The target was an Ig-like domain-containing protein from Rhodococcus.

Target sequence: MNTDGWTERWPQHPVIRTFDPPRPVRVDIGKALPLGRGGAARADYVSMRVKSSAVCLSGLLPALQTHWFQIFDGQWCAAITVYVTDAAGSNSLELDMIVTADAISEPPSPSS

Starting nanobody, numbered sequentially along the chain: QLQLVESGGGLVQPGGSLRLSCEASGFSVRNKIVGWYRQAPGKQRELVAIIVMGDKANYADSVKGRFTISRDNAKNTVYLQMNSLRPEDTAIYYCATEVGGGGLTPTAETYWGKGTPVTVSS

Every structure and change in binding described here was predicted by computation, not measured.

For binding to the target, N58L+G102W was predicted to be detrimental. The substitutions replaced a polar side chain in the binder's CDR2 with a hydrophobic one and put a bulky indole on a flexible CDR3 glycine. Neither this variant nor the starting nanobody could be placed reliably on the target, so no contact explained the result. The starting sequence remained the working design.

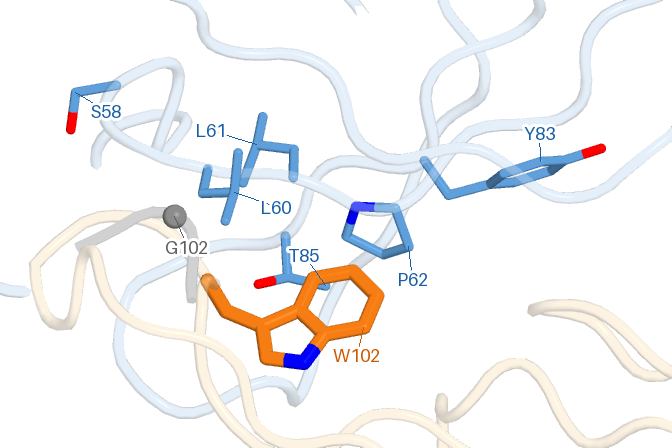
G102W is shown with the old residue in gray, the new one in orange and target residues, including Ser58, Leu60 and Tyr83, in blue. Dashes in these pictures mark polar contacts in a single prediction; the text counts only contacts that most of the models share.

When introduced into this binder, K56R had no appreciable effect on modelled binding. The exchange kept the positive charge in CDR2 while spreading it over a guanidinium group. The binding mode stayed uncertain, and Lys56 was retained.

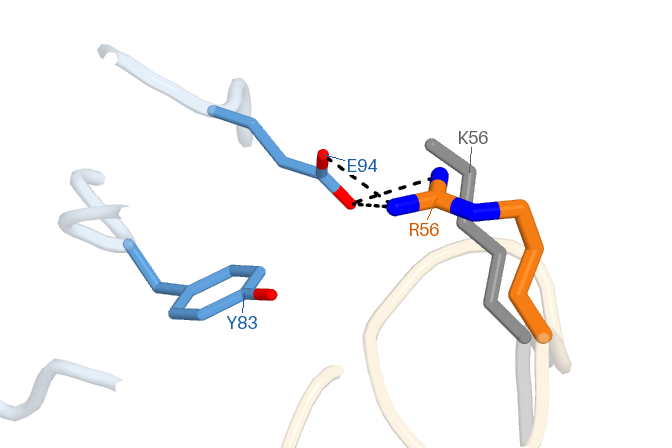
K56R is shown with target Tyr83 and Glu94.

The R30S+I33D variant was expected to bind less avidly than the working design. It made CDR1 more acidic, removing a positive charge and putting a carboxylate in place of a hydrophobic side chain. Without a dependable model of either complex, the loss could not be assigned to one substitution.

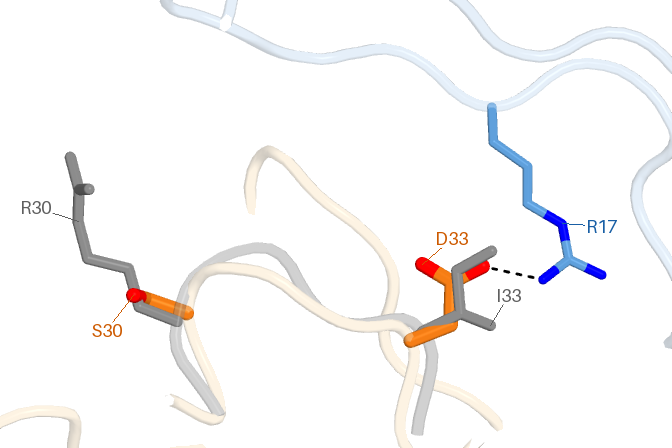
R30S+I33D is shown with target Arg17, the old binder superposed on the new pose.

With I33L on the binder, predicted affinity decreased relative to the working design. Leucine kept the size and hydrophobicity of this CDR1 residue but moved its branch point. That suggested shape mattered here, although neither structure was certain enough to show how.

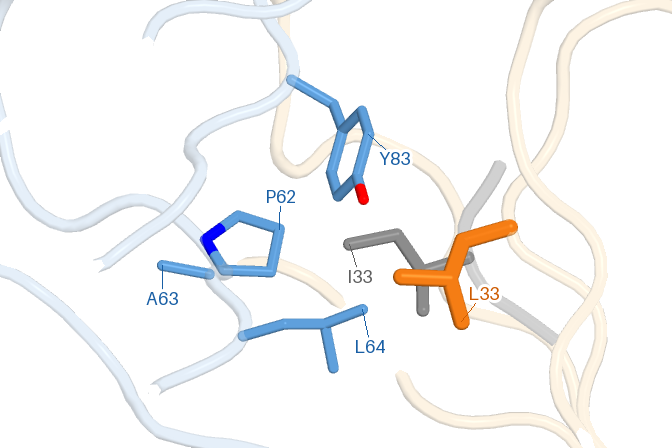
I33L is shown with target Pro62, Ala63, Leu64 and Tyr83.

For computed binding, E98R was detrimental. It reversed a charge near the start of the binder's CDR3 and lengthened the side chain. A preference for an acid there was one possible reading, but the nanobody had no settled orientation on the target with either residue.

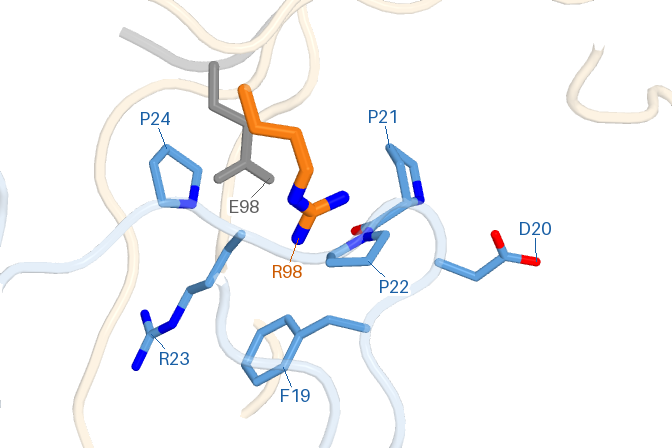
E98R is shown with target Phe19 through Pro24, the old binder superposed on the new pose.

Introducing M53A+N58V impaired predicted binding. Both substitutions lay in the binder's CDR2, where a long methionine was cut back to a methyl group and an amide gave way to a branched hydrocarbon. Their effects could not be separated, and the interface remained undefined.

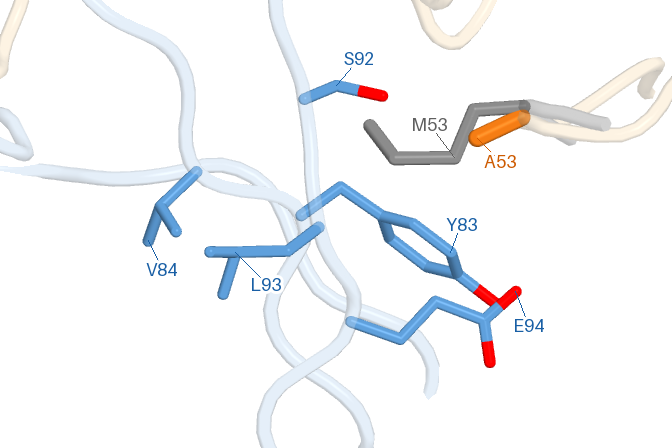
M53A is shown with target Tyr83, Ser92 and Leu93.

The T110L variant was predicted to bind less avidly than the working design. This CDR3 position lost its hydroxyl and gained hydrophobic bulk. Either change might have been responsible, and there were no trustworthy contacts to decide between them.

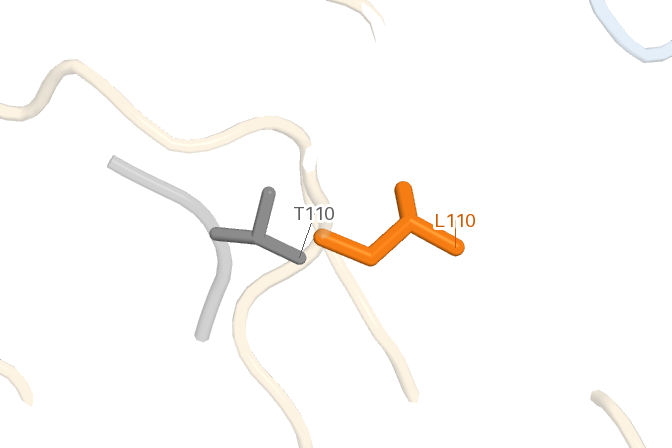
T110L is shown with the old binder superposed on the new pose and no target residue near enough to draw.

With Y59D+G101L, computed affinity fell below that of the working design. An aromatic residue in CDR2 became a short acid, and a CDR3 glycine acquired a side chain that would restrict its backbone. Placement on the target was again unreliable, leaving the cause open, and the starting sequence was kept.

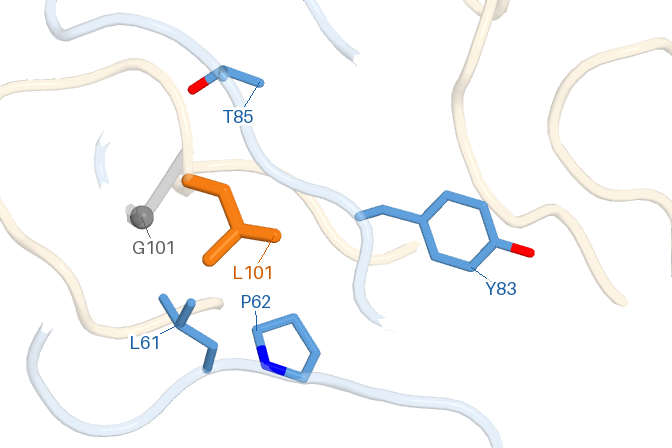
G101L is shown with target Leu61, Pro62, Tyr83 and Thr85, the old binder superposed on the new pose.

For binding to the target, T105Y+T110S was predicted to be highly beneficial. With these CDR3 substitutions, the previously ill-defined complex took on a definite arrangement. Binder Ser110 hydrogen-bonded to target Arg26, on a strand, and to the backbone of target Pro108, in a loop near the C-terminus. Binder Tyr105, despite its size, made no persistent contact with the target.

The contacts pointed toward the serine, which kept threonine's hydroxyl while shedding its methyl group, but this variant alone could not apportion the credit. Both substitutions entered the working design.

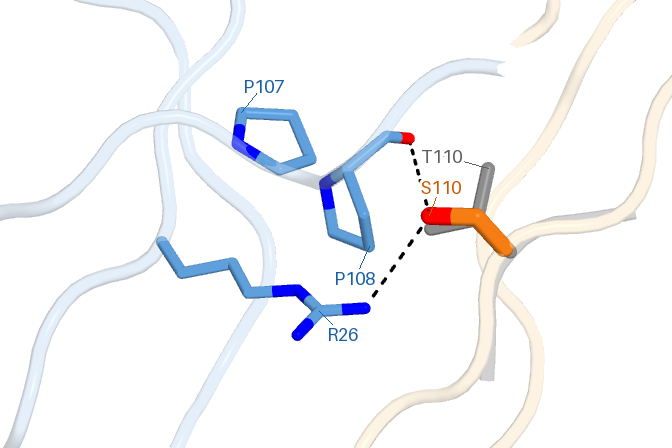
T110S is shown with target Arg26, Pro107 and Pro108.

When introduced into this new binder, S110T severely impaired modelled binding. The well-defined complex was lost, and with it the evidence for hydrogen bonds to target Arg26 and Pro108. Because binder Tyr105 was still present, the reversion isolated position 110: the tyrosine could not sustain the gain without the serine. Together with the earlier leucine result, this suggested that the site needed a hydroxyl on a small side chain. Threonine's methyl may have crowded the target or turned the hydroxyl away from its partners. Ser110 stayed.

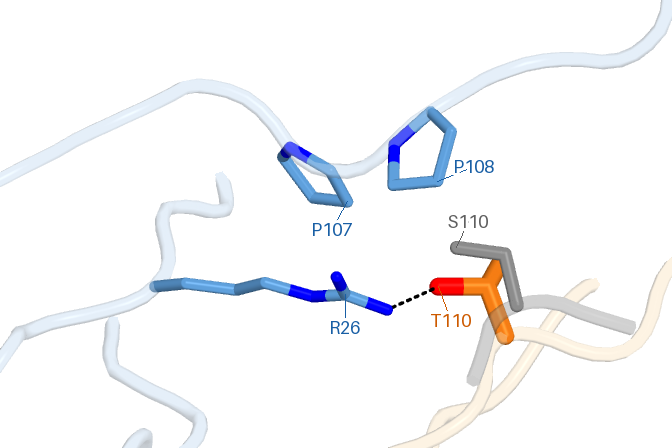
S110T is shown with target Arg26, Pro107 and Pro108.

The M53P variant was expected to bind more avidly than the working design. In CDR2, Met53 had lain against target Tyr83, Ser92 and Leu93, whereas proline touched only Tyr83. The gains appeared elsewhere. Binder Arg30 formed a hydrogen bond to the backbone of target Ser90, and binder Asn31 exchanged its bond to target Ser92 for one to the backbone of Gly89. Binder Gly102 also made a main-chain hydrogen bond with target Leu60.

Proline may have stiffened CDR2 and let neighbouring CDR1 sit better against the target loop, outweighing the lost packing. M53P was carried forward.

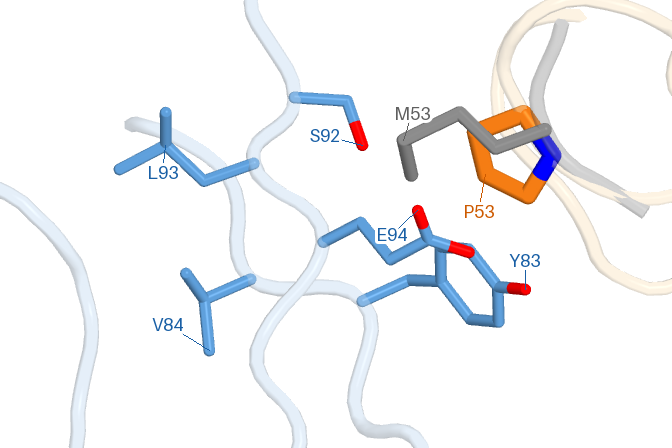
M53P is shown with target Tyr83, Ser92 and Leu93.

With I50W+N58S on the binder, predicted affinity dropped far below that of the working design. In CDR2, Ile50 had rested against target Pro22 and Leu64, and Asn58 against Pro22. After the substitutions, the nanobody could no longer be positioned with any assurance. Tryptophan may have been too large for that hydrophobic patch, or serine too short to reach it, but neither was tested alone. Both were discarded.

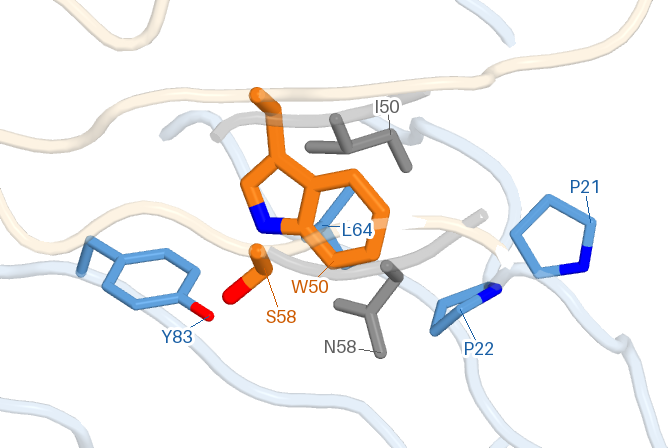
I50W+N58S is shown with target Pro21, Pro22, Leu64 and Tyr83.

For modelled binding, N58Y was beneficial. Where the binder's asparagine had reached only target Pro22, tyrosine covered both Pro21 and Pro22. Aromatic faces associate well with proline rings, which plausibly explained the gain on this target loop. Elsewhere, binder Gly102 switched its main-chain hydrogen bond from target Leu60 to target Ser58. The salt bridge between binder Lys56 and target Glu94 disappeared, suggesting that it was dispensable. N58Y joined the working design.

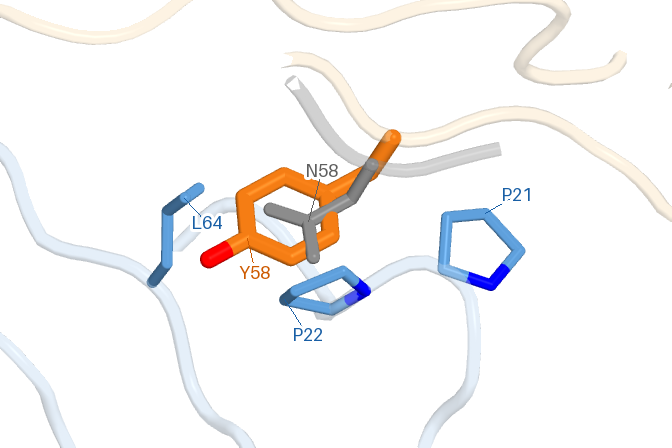
N58Y is shown with target Pro21, Pro22 and Leu64.

Introducing Y58L impaired computed binding. Leucine held on to target Pro22 but lost Pro21. Binder Ala60 picked up contact with that proline, binder Glu98 shifted its packing from target Pro62 to Pro107, and the backbone bond from binder Gly102 returned from target Ser58 to Leu60. Hydrophobicity alone apparently could not replace the broad, flat ring, and Tyr58 was retained.

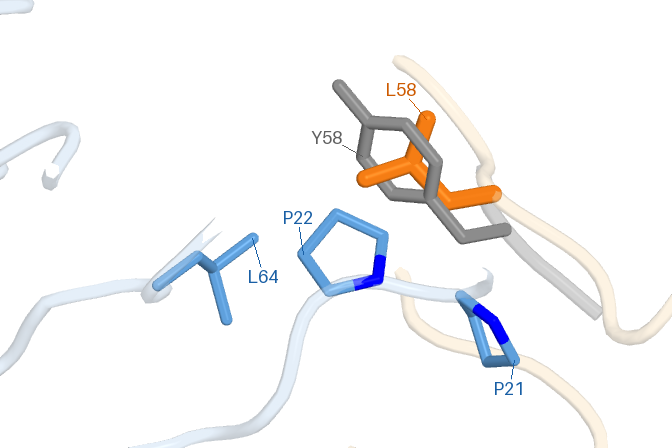
Y58L is shown with target Pro21, Pro22 and Leu64.

The G102T variant was predicted to bind about as well as the working design. In CDR3, both Gly102 and Gly103 had hydrogen-bonded through their backbones to target Ser58. Those bonds were lost, while the new threonine leaned on target Ala87 and binder Ala108 formed a main-chain bond with target Leu60. The loop seemed to have traded one set of contacts for another of similar value. The glycine was kept.

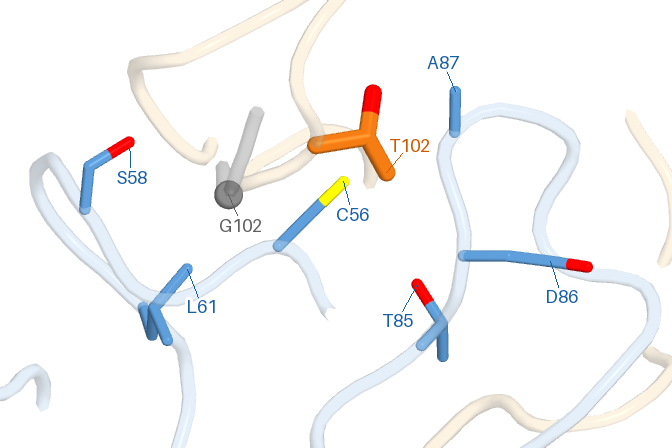
G102T is shown with target Ser58, Leu61, Thr85 and Ala87.

With Y58M+S110D, modelled affinity decreased sharply relative to the working design. Binder Met58 contacted target Pro22 and Leu64 but not Pro21. Binder Asp110 formed a salt bridge with target Arg26 and lay against Pro107, but lacked serine's hydrogen bond to the Pro108 backbone. Binder Trp112 also lost contact with target Ser109, and binder Glu98 moved its packing from target Pro62 to Arg26. The bridge from binder Lys56 to target Glu94 returned, and binder Gly102 again swapped target Ser58 for Leu60.

Added salt bridges therefore did not ensure a better prediction. A charged aspartate cannot donate a hydrogen bond as serine does, which may have loosened the hold on the target's C-terminal loop, but the tyrosine ring was removed at the same time. Neither substitution could be blamed alone, and neither was kept.

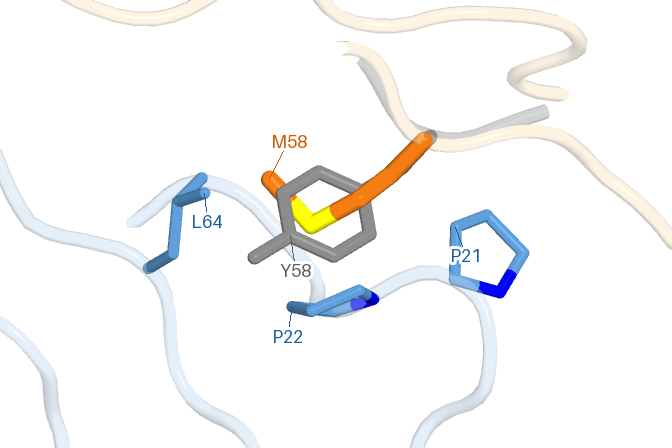
Y58M is shown with target Pro21, Pro22 and Leu64.

For predicted binding, L104V was essentially neutral. Leu104, in the binder's CDR3, had only grazed target Ala43 and Ser58, and the shorter valine had no lasting contact at all. There was probably little to lose at so peripheral a position. The working design kept its leucine.

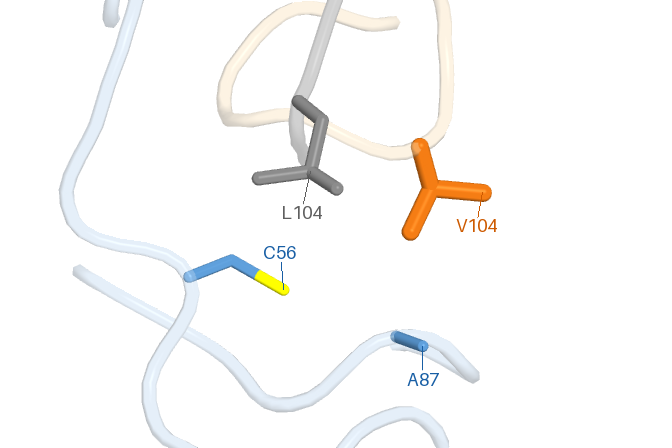
L104V is shown with target Cys56 and Ala87, the old binder superposed on the new pose.

When introduced into the binder's CDR2, Y58V+Y59E impaired computed binding. Valine still touched target Pro21 and Pro22. Binder Tyr59 had brushed target Asp20 and Pro21, and glutamate kept only a marginal contact with Asp20. Binder Ile50 and Ala60 gained packing against target Pro22 and Pro21, respectively, and binder Lys56 regained its bridge to target Glu94, while binder Gly102 lost its bond to target Ser58.

Valine presumably offered the prolines less surface than a ring did, and the glutamate may have been repelled by target Asp20. The two effects were not separated, and the variant was set aside.

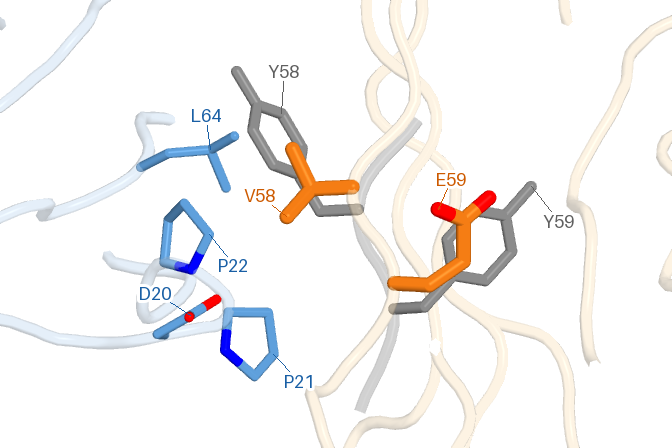
Y58V+Y59E is shown with target Asp20, Pro21, Pro22 and Leu64.

The best design overall carried M53P+N58Y+T105Y+T110S. It had a well-defined modelled interface and was predicted to bind far better than the starting nanobody.

Final sequence: QLQLVESGGGLVQPGGSLRLSCEASGFSVRNKIVGWYRQAPGKQRELVAIIVPGDKAYYADSVKGRFTISRDNAKNTVYLQMNSLRPEDTAIYYCATEVGGGGLYPTAESYWGKGTPVTVSS

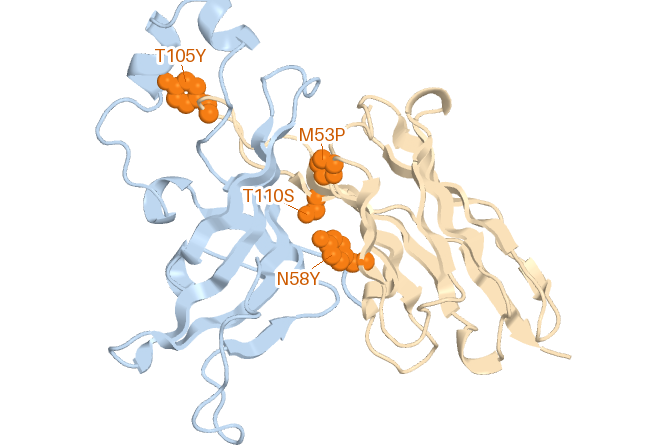
The whole final complex is shown with the target in pale blue, the binder in pale orange and the side chains that differ from the start as orange spheres.

Above all, the predictions favored serine at binder position 110, where a small hydroxyl-bearing residue linked target Arg26 to the backbone of Pro108. Target Arg26 also took a salt bridge from binder Glu98 and a hydrogen bond from the backbone of binder Ala108, while framework Arg45 and Trp112 held the target's C-terminal loop. In CDR2, the predictions favored tyrosine at 58, across target Pro21 and Pro22, and proline at 53, against target Tyr83.

Around these, the binder's aliphatic Ile33, Leu47, Ile50 and Val52 covered a hydrophobic target surface that included Pro24, Pro62, Leu64 and Tyr83. Polar contacts completed the modelled interface: binder Arg30 and Asn31 bonded to the backbone of target Ser90 and Gly89, binder Lys64 paired with target Asp20, and the backbone of binder Gly102 and Gly103 engaged target Ser58. Threonine at binder position 102 and valine at 104 were tolerated without benefit.

On the binder, the predictions argued against threonine or leucine at 110, leucine at 33 or 58, and charge reversal at 98. Extra bulk at 50 and acids at 33, 59 or 110 were also suspect, though they were seen only alongside other substitutions. Overall, the models of this target favored closely fitting side chains, an aromatic face on its prolines and hydrogen bonds to its backbone over added bulk or extra salt bridges.